Replacements in a minibinder against a SocA-like Panacea domain

The binder covers a patch of helices and loops on its target, a bacterial antitoxin SocA-like Panacea domain-containing protein. This surface mixes aromatic and aliphatic side chains with charged groups and exposed loop backbone.

Target sequence: MEKKGYKANYVAKWFLNYNRLIMSESDADLISNLKLQKLLYYAQGCFLACFDRPLFNEPIVAWEHGPVVESVYQEYKVNRANGIVFDEDFINEFDDEEESLLEEVYNTFAKYSAWGLRNMTHQETPWINTQQSGEISQNSIKKYFKEHYIA

Starting binder, 93 residues: GREELINALIKVVENPEASVKEVANAFISIFEYMGLGEFKELMQEAFSMETLEEKKEKVKEVFKKAIKKDPGAEEDLVFLESIALEYLKEKFR

The predicted pose of the binder on its target:
Amino acid sequence: MEKKGYKANYVAKWFLNYNRLIMSESDADLISNLKLQKLLYYAQGCFLACFDRPLFNEPIVAWEHGPVVESVYQEYKVNRANGIVFDEDFINEFDDEEESLLEEVYNTFAKYSAWGLRNMTHQETPWINTQQSGEISQNSIKKYFKEHYIA
Amino acid sequence: GREELINALIKVVENPEASVKEVANAFISIFEYMGLGEFKELMQEAFSMETLEEKKEKVKEVFKKAIKKDPGAEEDLVFLESIALEYLKEKFR
């Protein structure tokens, strides 16, 4: 096995840390828990499609308002819809290729509102074809992302 | 139903010609449908505050109280809260 998956919460902290760095250079806003969940979903899809392996092994679950990684949702639930303040030190363990893909996911998707991202997932087969509260399979995500996001 | 009211809210929020009062009324309609009509006046007050920060703080207060009243609706209420906060940010930037 060449690469192990990461904990989803570690990936979430990468996004929060990266957003903090972008905020120092621009008018970017804090990321809400809702947006964070969508970034995790798109990051997983891109890793499955580009590297043929998951970024994290926690299941992604089909909630009414889009895909959710439940353990990460619970970590930041107290924030509700507020932007998450990230003030920890972050030690990057992603290699250059992995981090480059994560940056591309951020740059592509973080610009959308939480409801914009929710609406995008509602038009994509992985969410559409999964029963509410059910796991969105990695195979369905990989297939969709190879067809629509990775040309 | 609820999905239709959410879709109507999103259309109002995305309409640059919609007034702040029209957006507030869309939130109130959803609250009434959810049995949270007791928060109507607080919602009207939140969108009527003078500054962006005052509007945001009052909106957060309304949604905190609504979630406390109906914890089973938390997913919907957090989603609606996100729409309200992003609307205010974009409208009053």
């Amino acid at each position: 096995m060449e690469k192990k998956g990461y904990k989803a919460n570690y990936v979430a902290k990468w996004f929060l840390n990266y957003n903090r760095l972008i905020m120092s250079e621009s008018d970017a806003d804090l990321i809400s828990n809702l947006k964070l969940q969508k970034l995790l979903y798109y990051a997983q899809g891109c890793f499955l499609a580009c590297f043929d392996r998951p970024l994290f092994n926690e299941p992604i679950v089909a909630w009414e308002h889009g895909p959710v990684v439940e353990s990460v949702y619970q970590e930041y639930k107290v924030n509700r819809a507020n932007g998450i303040v990230f003030d920890e030190d972050f030690i990057n363990e992603f290699d250059d290729e992995e981090e480059s893909l994560l940056e591309e996911v951020y740059n592509t998707f973080a610009k959308y509102s939480a409801w914009g991202l929710r609406n995008m997932t509602h038009q994509e087969t992985p969410w559409i074809n999964t029963q509410q509260s059910g796991e969105i399979s990695q195979n369905s995500i990989k297939k969709y992302f190879k067809e629509h996001y990775i040309a | 139903g609820r999905e239709e009211l959410i879709n109507a809210l999103i259309k109002v929020v995305e309409n640059p010609e919609a007034s702040v009062k029209e957006v507030a009324n869309a939130f109130i309609s959803i609250f009434e449908y959810m049995g949270l009509g007791e928060f109507k006046e607080l919602m009207q007050e939140a969108f009527s505050m003078e500054t962006l920060e005052e509007k945001k703080e009052k909106v957060k207060e309304v949604f905190k109280k609504a979630i406390k009243k109906d914890p089973g609706a938390e997913e919907d209420l957090v989603f609606l809260e996100s729409i309200a906060l992003e609307y205010l940010k974009e409208k009053f930037r």

The binder's helix 5 makes most of the contacts, reaching the target's L34, W115 and the loops around H65 and R80, with support from binder helices 1 and 4. All structures and outcomes here are computed predictions, so experiments might show something different. Each round tests replacements against the baseline, the best design so far. Residues belong to the binder unless identified as the target's.

1. How is predicted binding affected by S82T, at a helix 5 serine that only grazes target L34, A81, A114 and W115? Positively, and the variant becomes the baseline. T82 packs against target L34, as F79 now does, while V78 loses contact with target L34 and A81. Threonine's extra methyl group probably fills space beside the leucine that serine leaves open.

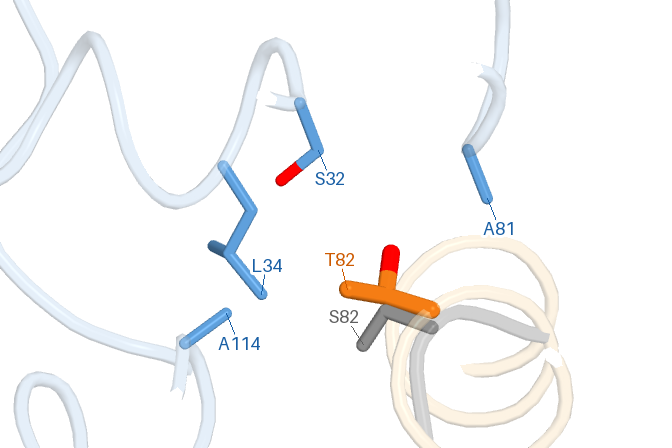
S82T near target S32, L34, A81 and A114, with the old side chain gray, the new one orange and target residues blue. In every panel, a dashed line is a polar contact in that particular model; the discussion ignores those that don't recur across predictions.

2. Does the variant with E14R and E74S hold the target more tightly, given that E14 in helix 1 hydrogen-bonds to target W115 and E74 in helix 5 forms a salt bridge with target K77? Seemingly not; its predicted grip loosens greatly. No reliable bound arrangement emerges, so its contacts are unknown. Removing both acidic partners may be the cause, but their effects cannot be separated.

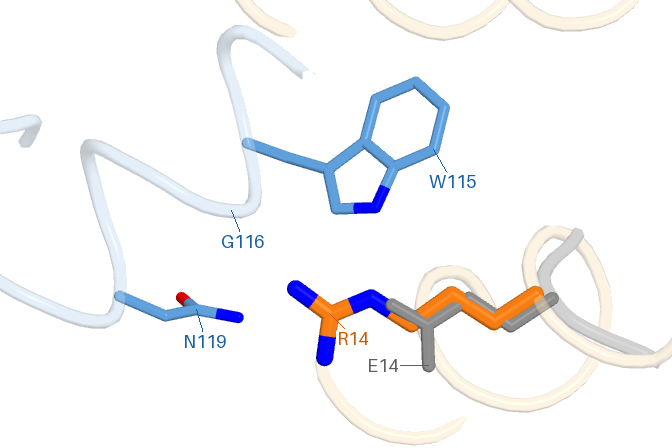
E14R, superimposed on the earlier design's pose, with target W115, G116 and N119.

3. If R2K goes into helix 1, where arginine forms a salt bridge with target E64, does binding go down? No, it is predicted to go up, and K2 joins the baseline. Lysine keeps the bridge, and E75 now lies near the like-charged target E64. These contacts do not explain the gain.

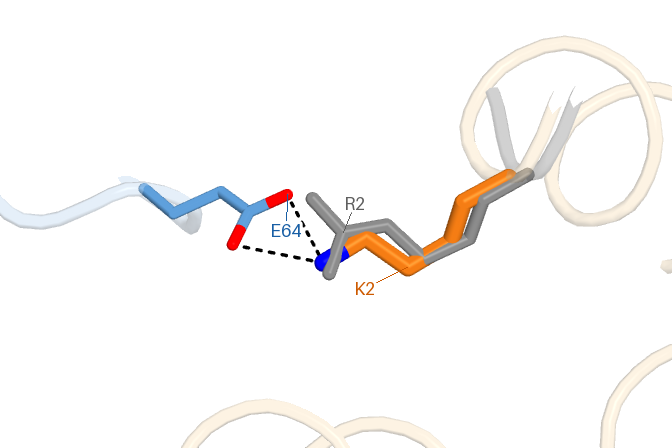
R2K beside target E64.

4. Does E90R, at a helix 5 position with no lasting target contact, favor or disfavor binding? It is predicted to do neither, so the baseline keeps E90. The arginine reaches target W115, but a flexible side chain may add little to a ring that the binder already surrounds.

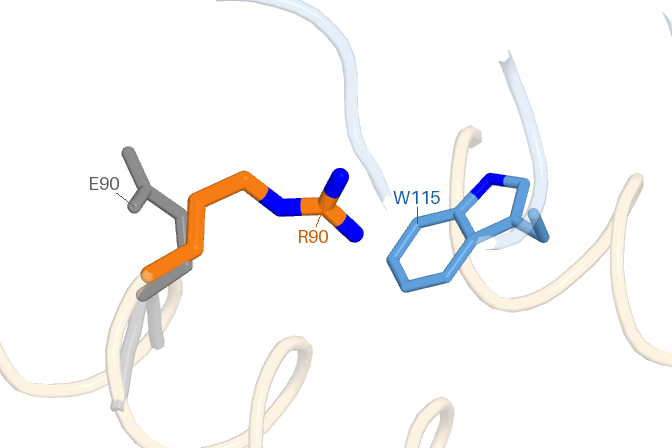
E90R beside target W115.

5. Do E75H and T82S together improve affinity? In helix 5, E75 rests against target W63, E64 and H65 and hydrogen-bonds to the backbone of the latter two, while T82 touches target L34. No, predicted affinity drops. H75 meets target W63, H65 and Y73 without those hydrogen bonds, and S82 only brushes target L34 and A81. Undoing round 1 probably contributes, leaving histidine's own effect uncertain.

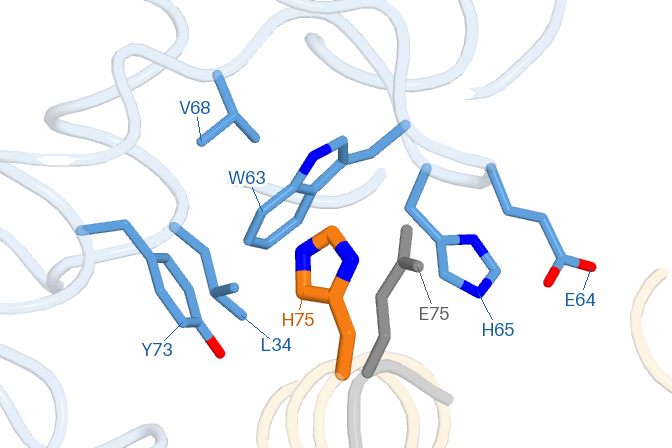
E75H among target L34, W63, E64, H65, V68 and Y73.

6. Would a binder built with F79M, replacing the helix 5 ring nestled among target L34, H65, W115 and R118, beat the baseline? Probably not; it is expected to fall far short. Methionine touches the same residues, but V13 and E14 lose target W115 and T82 loses target L34, despite some new contacts elsewhere. A rigid, flat ring may organize this region better than a flexible chain.

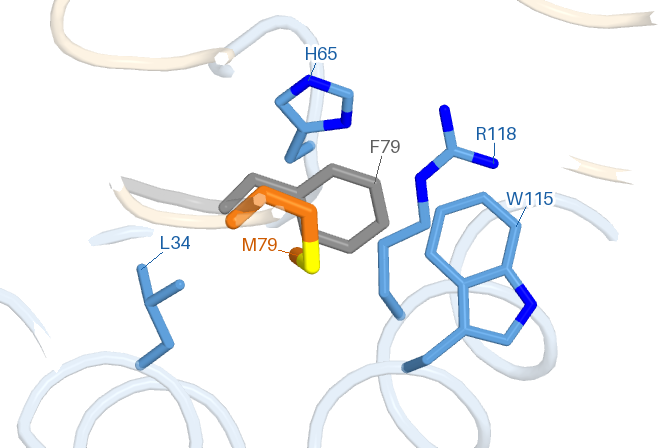
F79M among target L34, H65, W115 and R118.

7. How is binding affected by I10L and D76L, where I10 in helix 1 leans on target W115 and D76 in helix 5 hydrogen-bonds to target H65, close to target E64? Very negatively, in the prediction. L10 still meets the tryptophan, but L76 hardly reaches the histidine. The links from E3 to target R118, E14 to target W115 and E75 to the target's E64 backbone also disappear. Losing polarity at 76 is a plausible cause, though I10L may share responsibility.

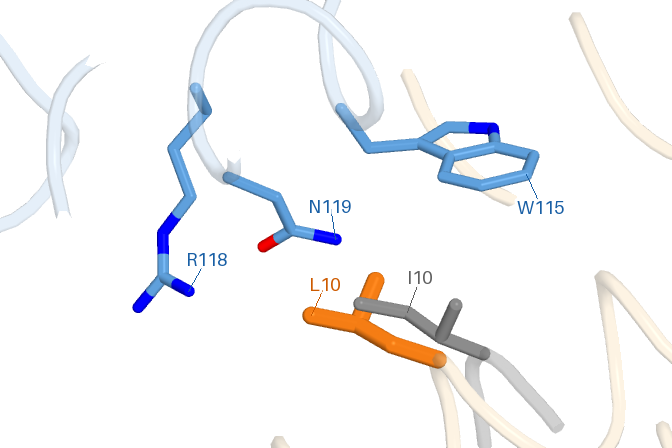
I10L near target W115, R118 and N119.

8. Does the variant with I30V and T82A hold on more tightly, given that I30 in helix 2 has no steady target contact and T82 sits against target L34? Seemingly not; its modelled grip is much looser. V30 makes no steady contact either, A82 only skims the surface, and F79 loses target L34 as V78 regains it. Alanine is probably too small, in keeping with round 1, although I30V could also disturb the binder's fold.

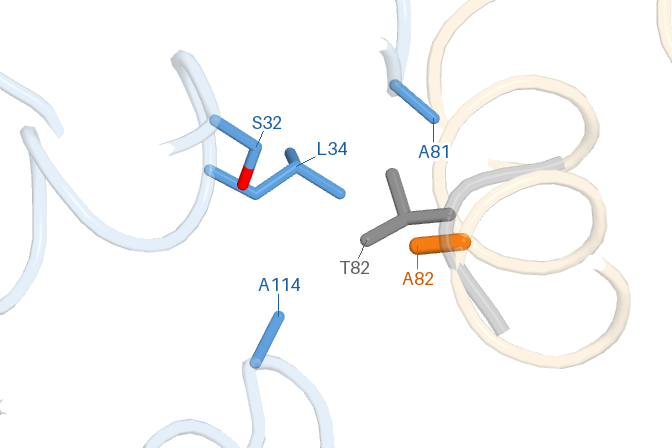
T82A near target S32, L34, A81 and A114.

9. If E81L replaces the helix 5 glutamate that lies against target R80 and A81 and forms a salt bridge with that arginine, does binding go down? Yes, predicted binding drops sharply. L81 retains only target A81, while K60 and K64 lose their contacts with target R80. The charge pair likely holds the arginine where helix 4 can engage it too.

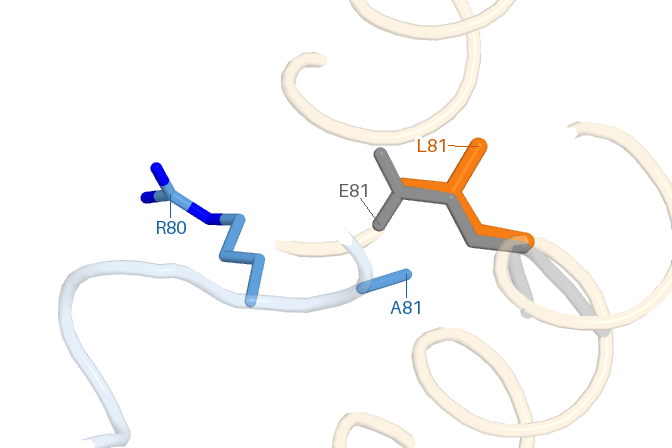
E81L beside target R80 and A81.

10. Does E75F, replacing the glutamate that hydrogen-bonds to the backbone of target E64 and H65, favor or disfavor binding? It is predicted to disfavor it. The ring touches target L34, W63, H65, V68 and Y73, but the hydrogen bonds vanish and T82 loses target L34. Broader nonpolar contact apparently does not repay the loss of polar anchoring.

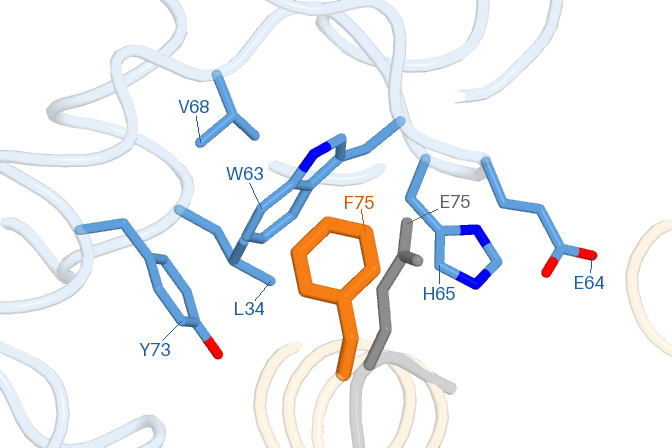
E75F among target L34, W63, E64, H65, V68 and Y73.

11. Does E75Y, at that same backbone-binding glutamate, improve affinity? No, computed affinity is about steady, and E75 stays. Tyrosine packs against target W63, E64, H65 and Y73 and keeps a hydrogen bond to the target's H65 backbone. T82 loses target L34 here too, so the hydroxyl's bond is the likely reason tyrosine is tolerated better than phenylalanine.

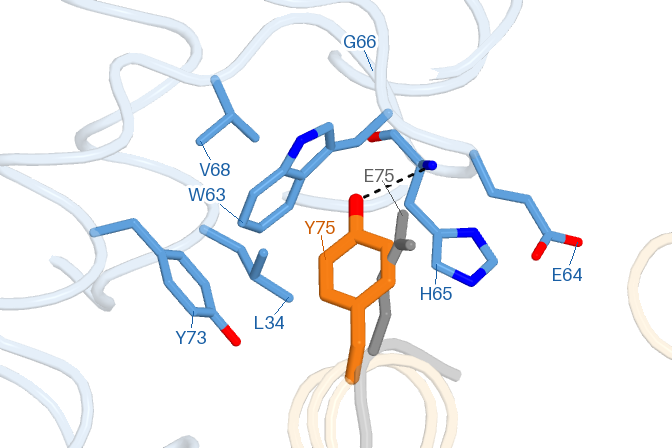
E75Y among target L34, W63, E64, H65, G66, V68 and Y73.

12. Would a binder built with D76N and L85P beat the baseline, in which D76 hydrogen-bonds to target H65 and L85, also in helix 5, covers target A81? Probably not; it is predicted to fall far short. N76 bonds to both target E64 and H65, but P85 makes no stable contact, and K60 and E81 lose some of their hold on the target's R80 loop. Proline lacks the backbone NH that a helix needs, making it the likelier culprit, though it is not tested alone.

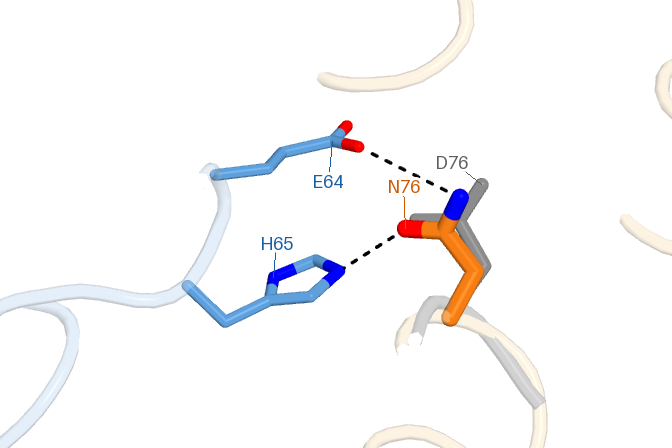
D76N beside target E64 and H65.

13. If K2A replaces the lysine paired with target E64, does binding go down? Yes, modelled binding drops steeply. Alanine makes no lasting target contact. Both arginine and lysine supply a positive charge here, which probably matters because the acidic E3, E75 and D76 all lie near that same target glutamate.

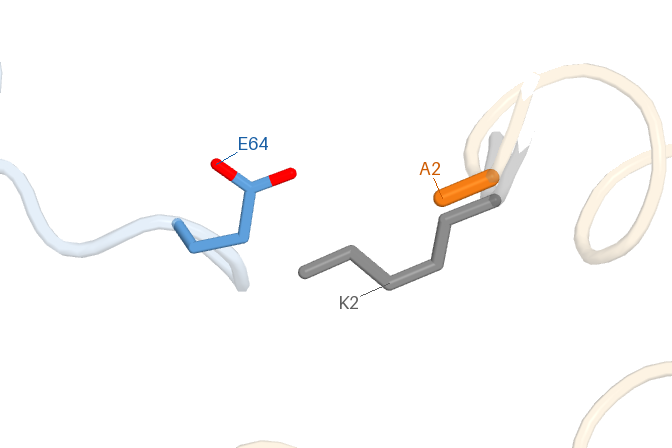
K2A beside target E64.

14. Do K60D and F79Y together favor or disfavor binding? K60 in helix 4 hydrogen-bonds to target N82 and has a backbone hydrogen bond with target R80, while F79 sits among target L34, H65, W115 and R118. The pair is predicted to disfavor binding. Y79 keeps the same neighbors, and D60 keeps both bonds and adds a salt bridge to target R80, though E81 stops packing against that arginine. The contacts do not clearly explain the decline, and neither replacement can be singled out.

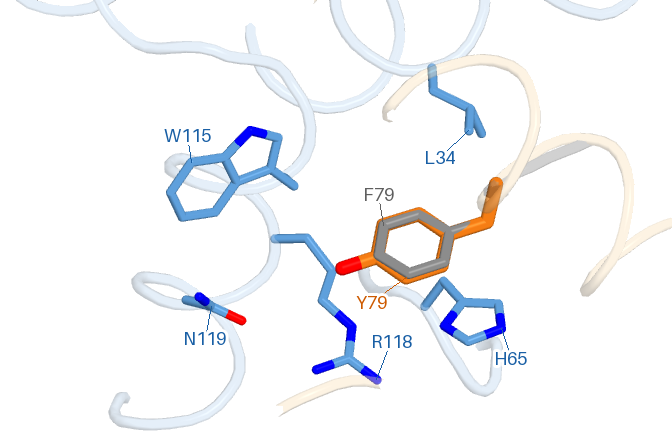
F79Y among target L34, H65, W115, R118 and N119.

15. Do K60N and D76T improve affinity, where K60 bonds to target R80 and N82, and D76 bonds to target H65 beside the like-charged target E64? Yes, predicted affinity improves, and both enter the baseline. N60 preserves the hydrogen bonds, T76 bonds to target E64 and H65, and L85 gains contact with target N82. Trading repulsion for a hydrogen bond plausibly helps, a benefit that proline may mask in round 12, but K60N could also contribute.

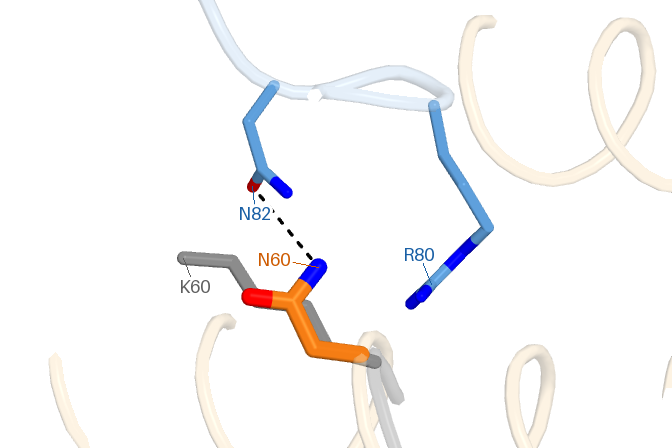
K60N beside target R80 and N82.

The best design overall carries R2K, K60N, D76T and T82 in place of serine. It is predicted to bind far better than the starting binder, with a confidently modelled interface.

Final sequence: GKEELINALIKVVENPEASVKEVANAFISIFEYMGLGEFKELMQEAFSMETLEEKKEKVNEVFKKAIKKDPGAEETLVFLETIALEYLKEKFR

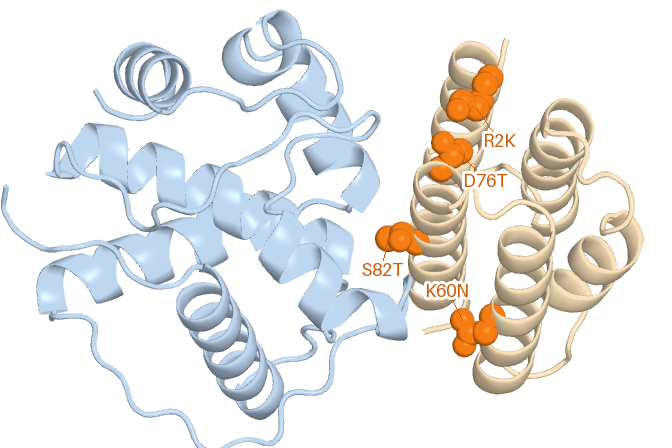
The whole final complex, with the target pale blue, the binder pale orange and side chains that differ from the start as orange spheres.

What does this target want from a binder? The predictions favor a closely fitted nonpolar center: phenylalanine at 79 among target L34, H65, W115 and R118, and threonine at 82 against target L34. I10, V13 and I83 surround target W115, and L85 covers target A81, although their individual contributions are not isolated.

Around that center, the predictions favor matched polar partners. These are a positive charge at 2, preferably lysine, for target E64; glutamate at 81 for target R80; and glutamate or tyrosine at 75 to hydrogen-bond to the target's loop backbone. Neutral hydrogen-bonding residues at 60 and 76, asparagine and threonine, are favored as a pair.

The predictions argue against removing the charges at 2 or 81, using methionine at 79 or phenylalanine at 75, and shrinking residue 82. With less certainty, since the evidence comes from paired replacements, they also discourage proline in helix 5, leucine at 76 and giving up both E14 and E74. Touching more of the target is not enough to improve predicted binding, especially when it costs a hydrogen bond.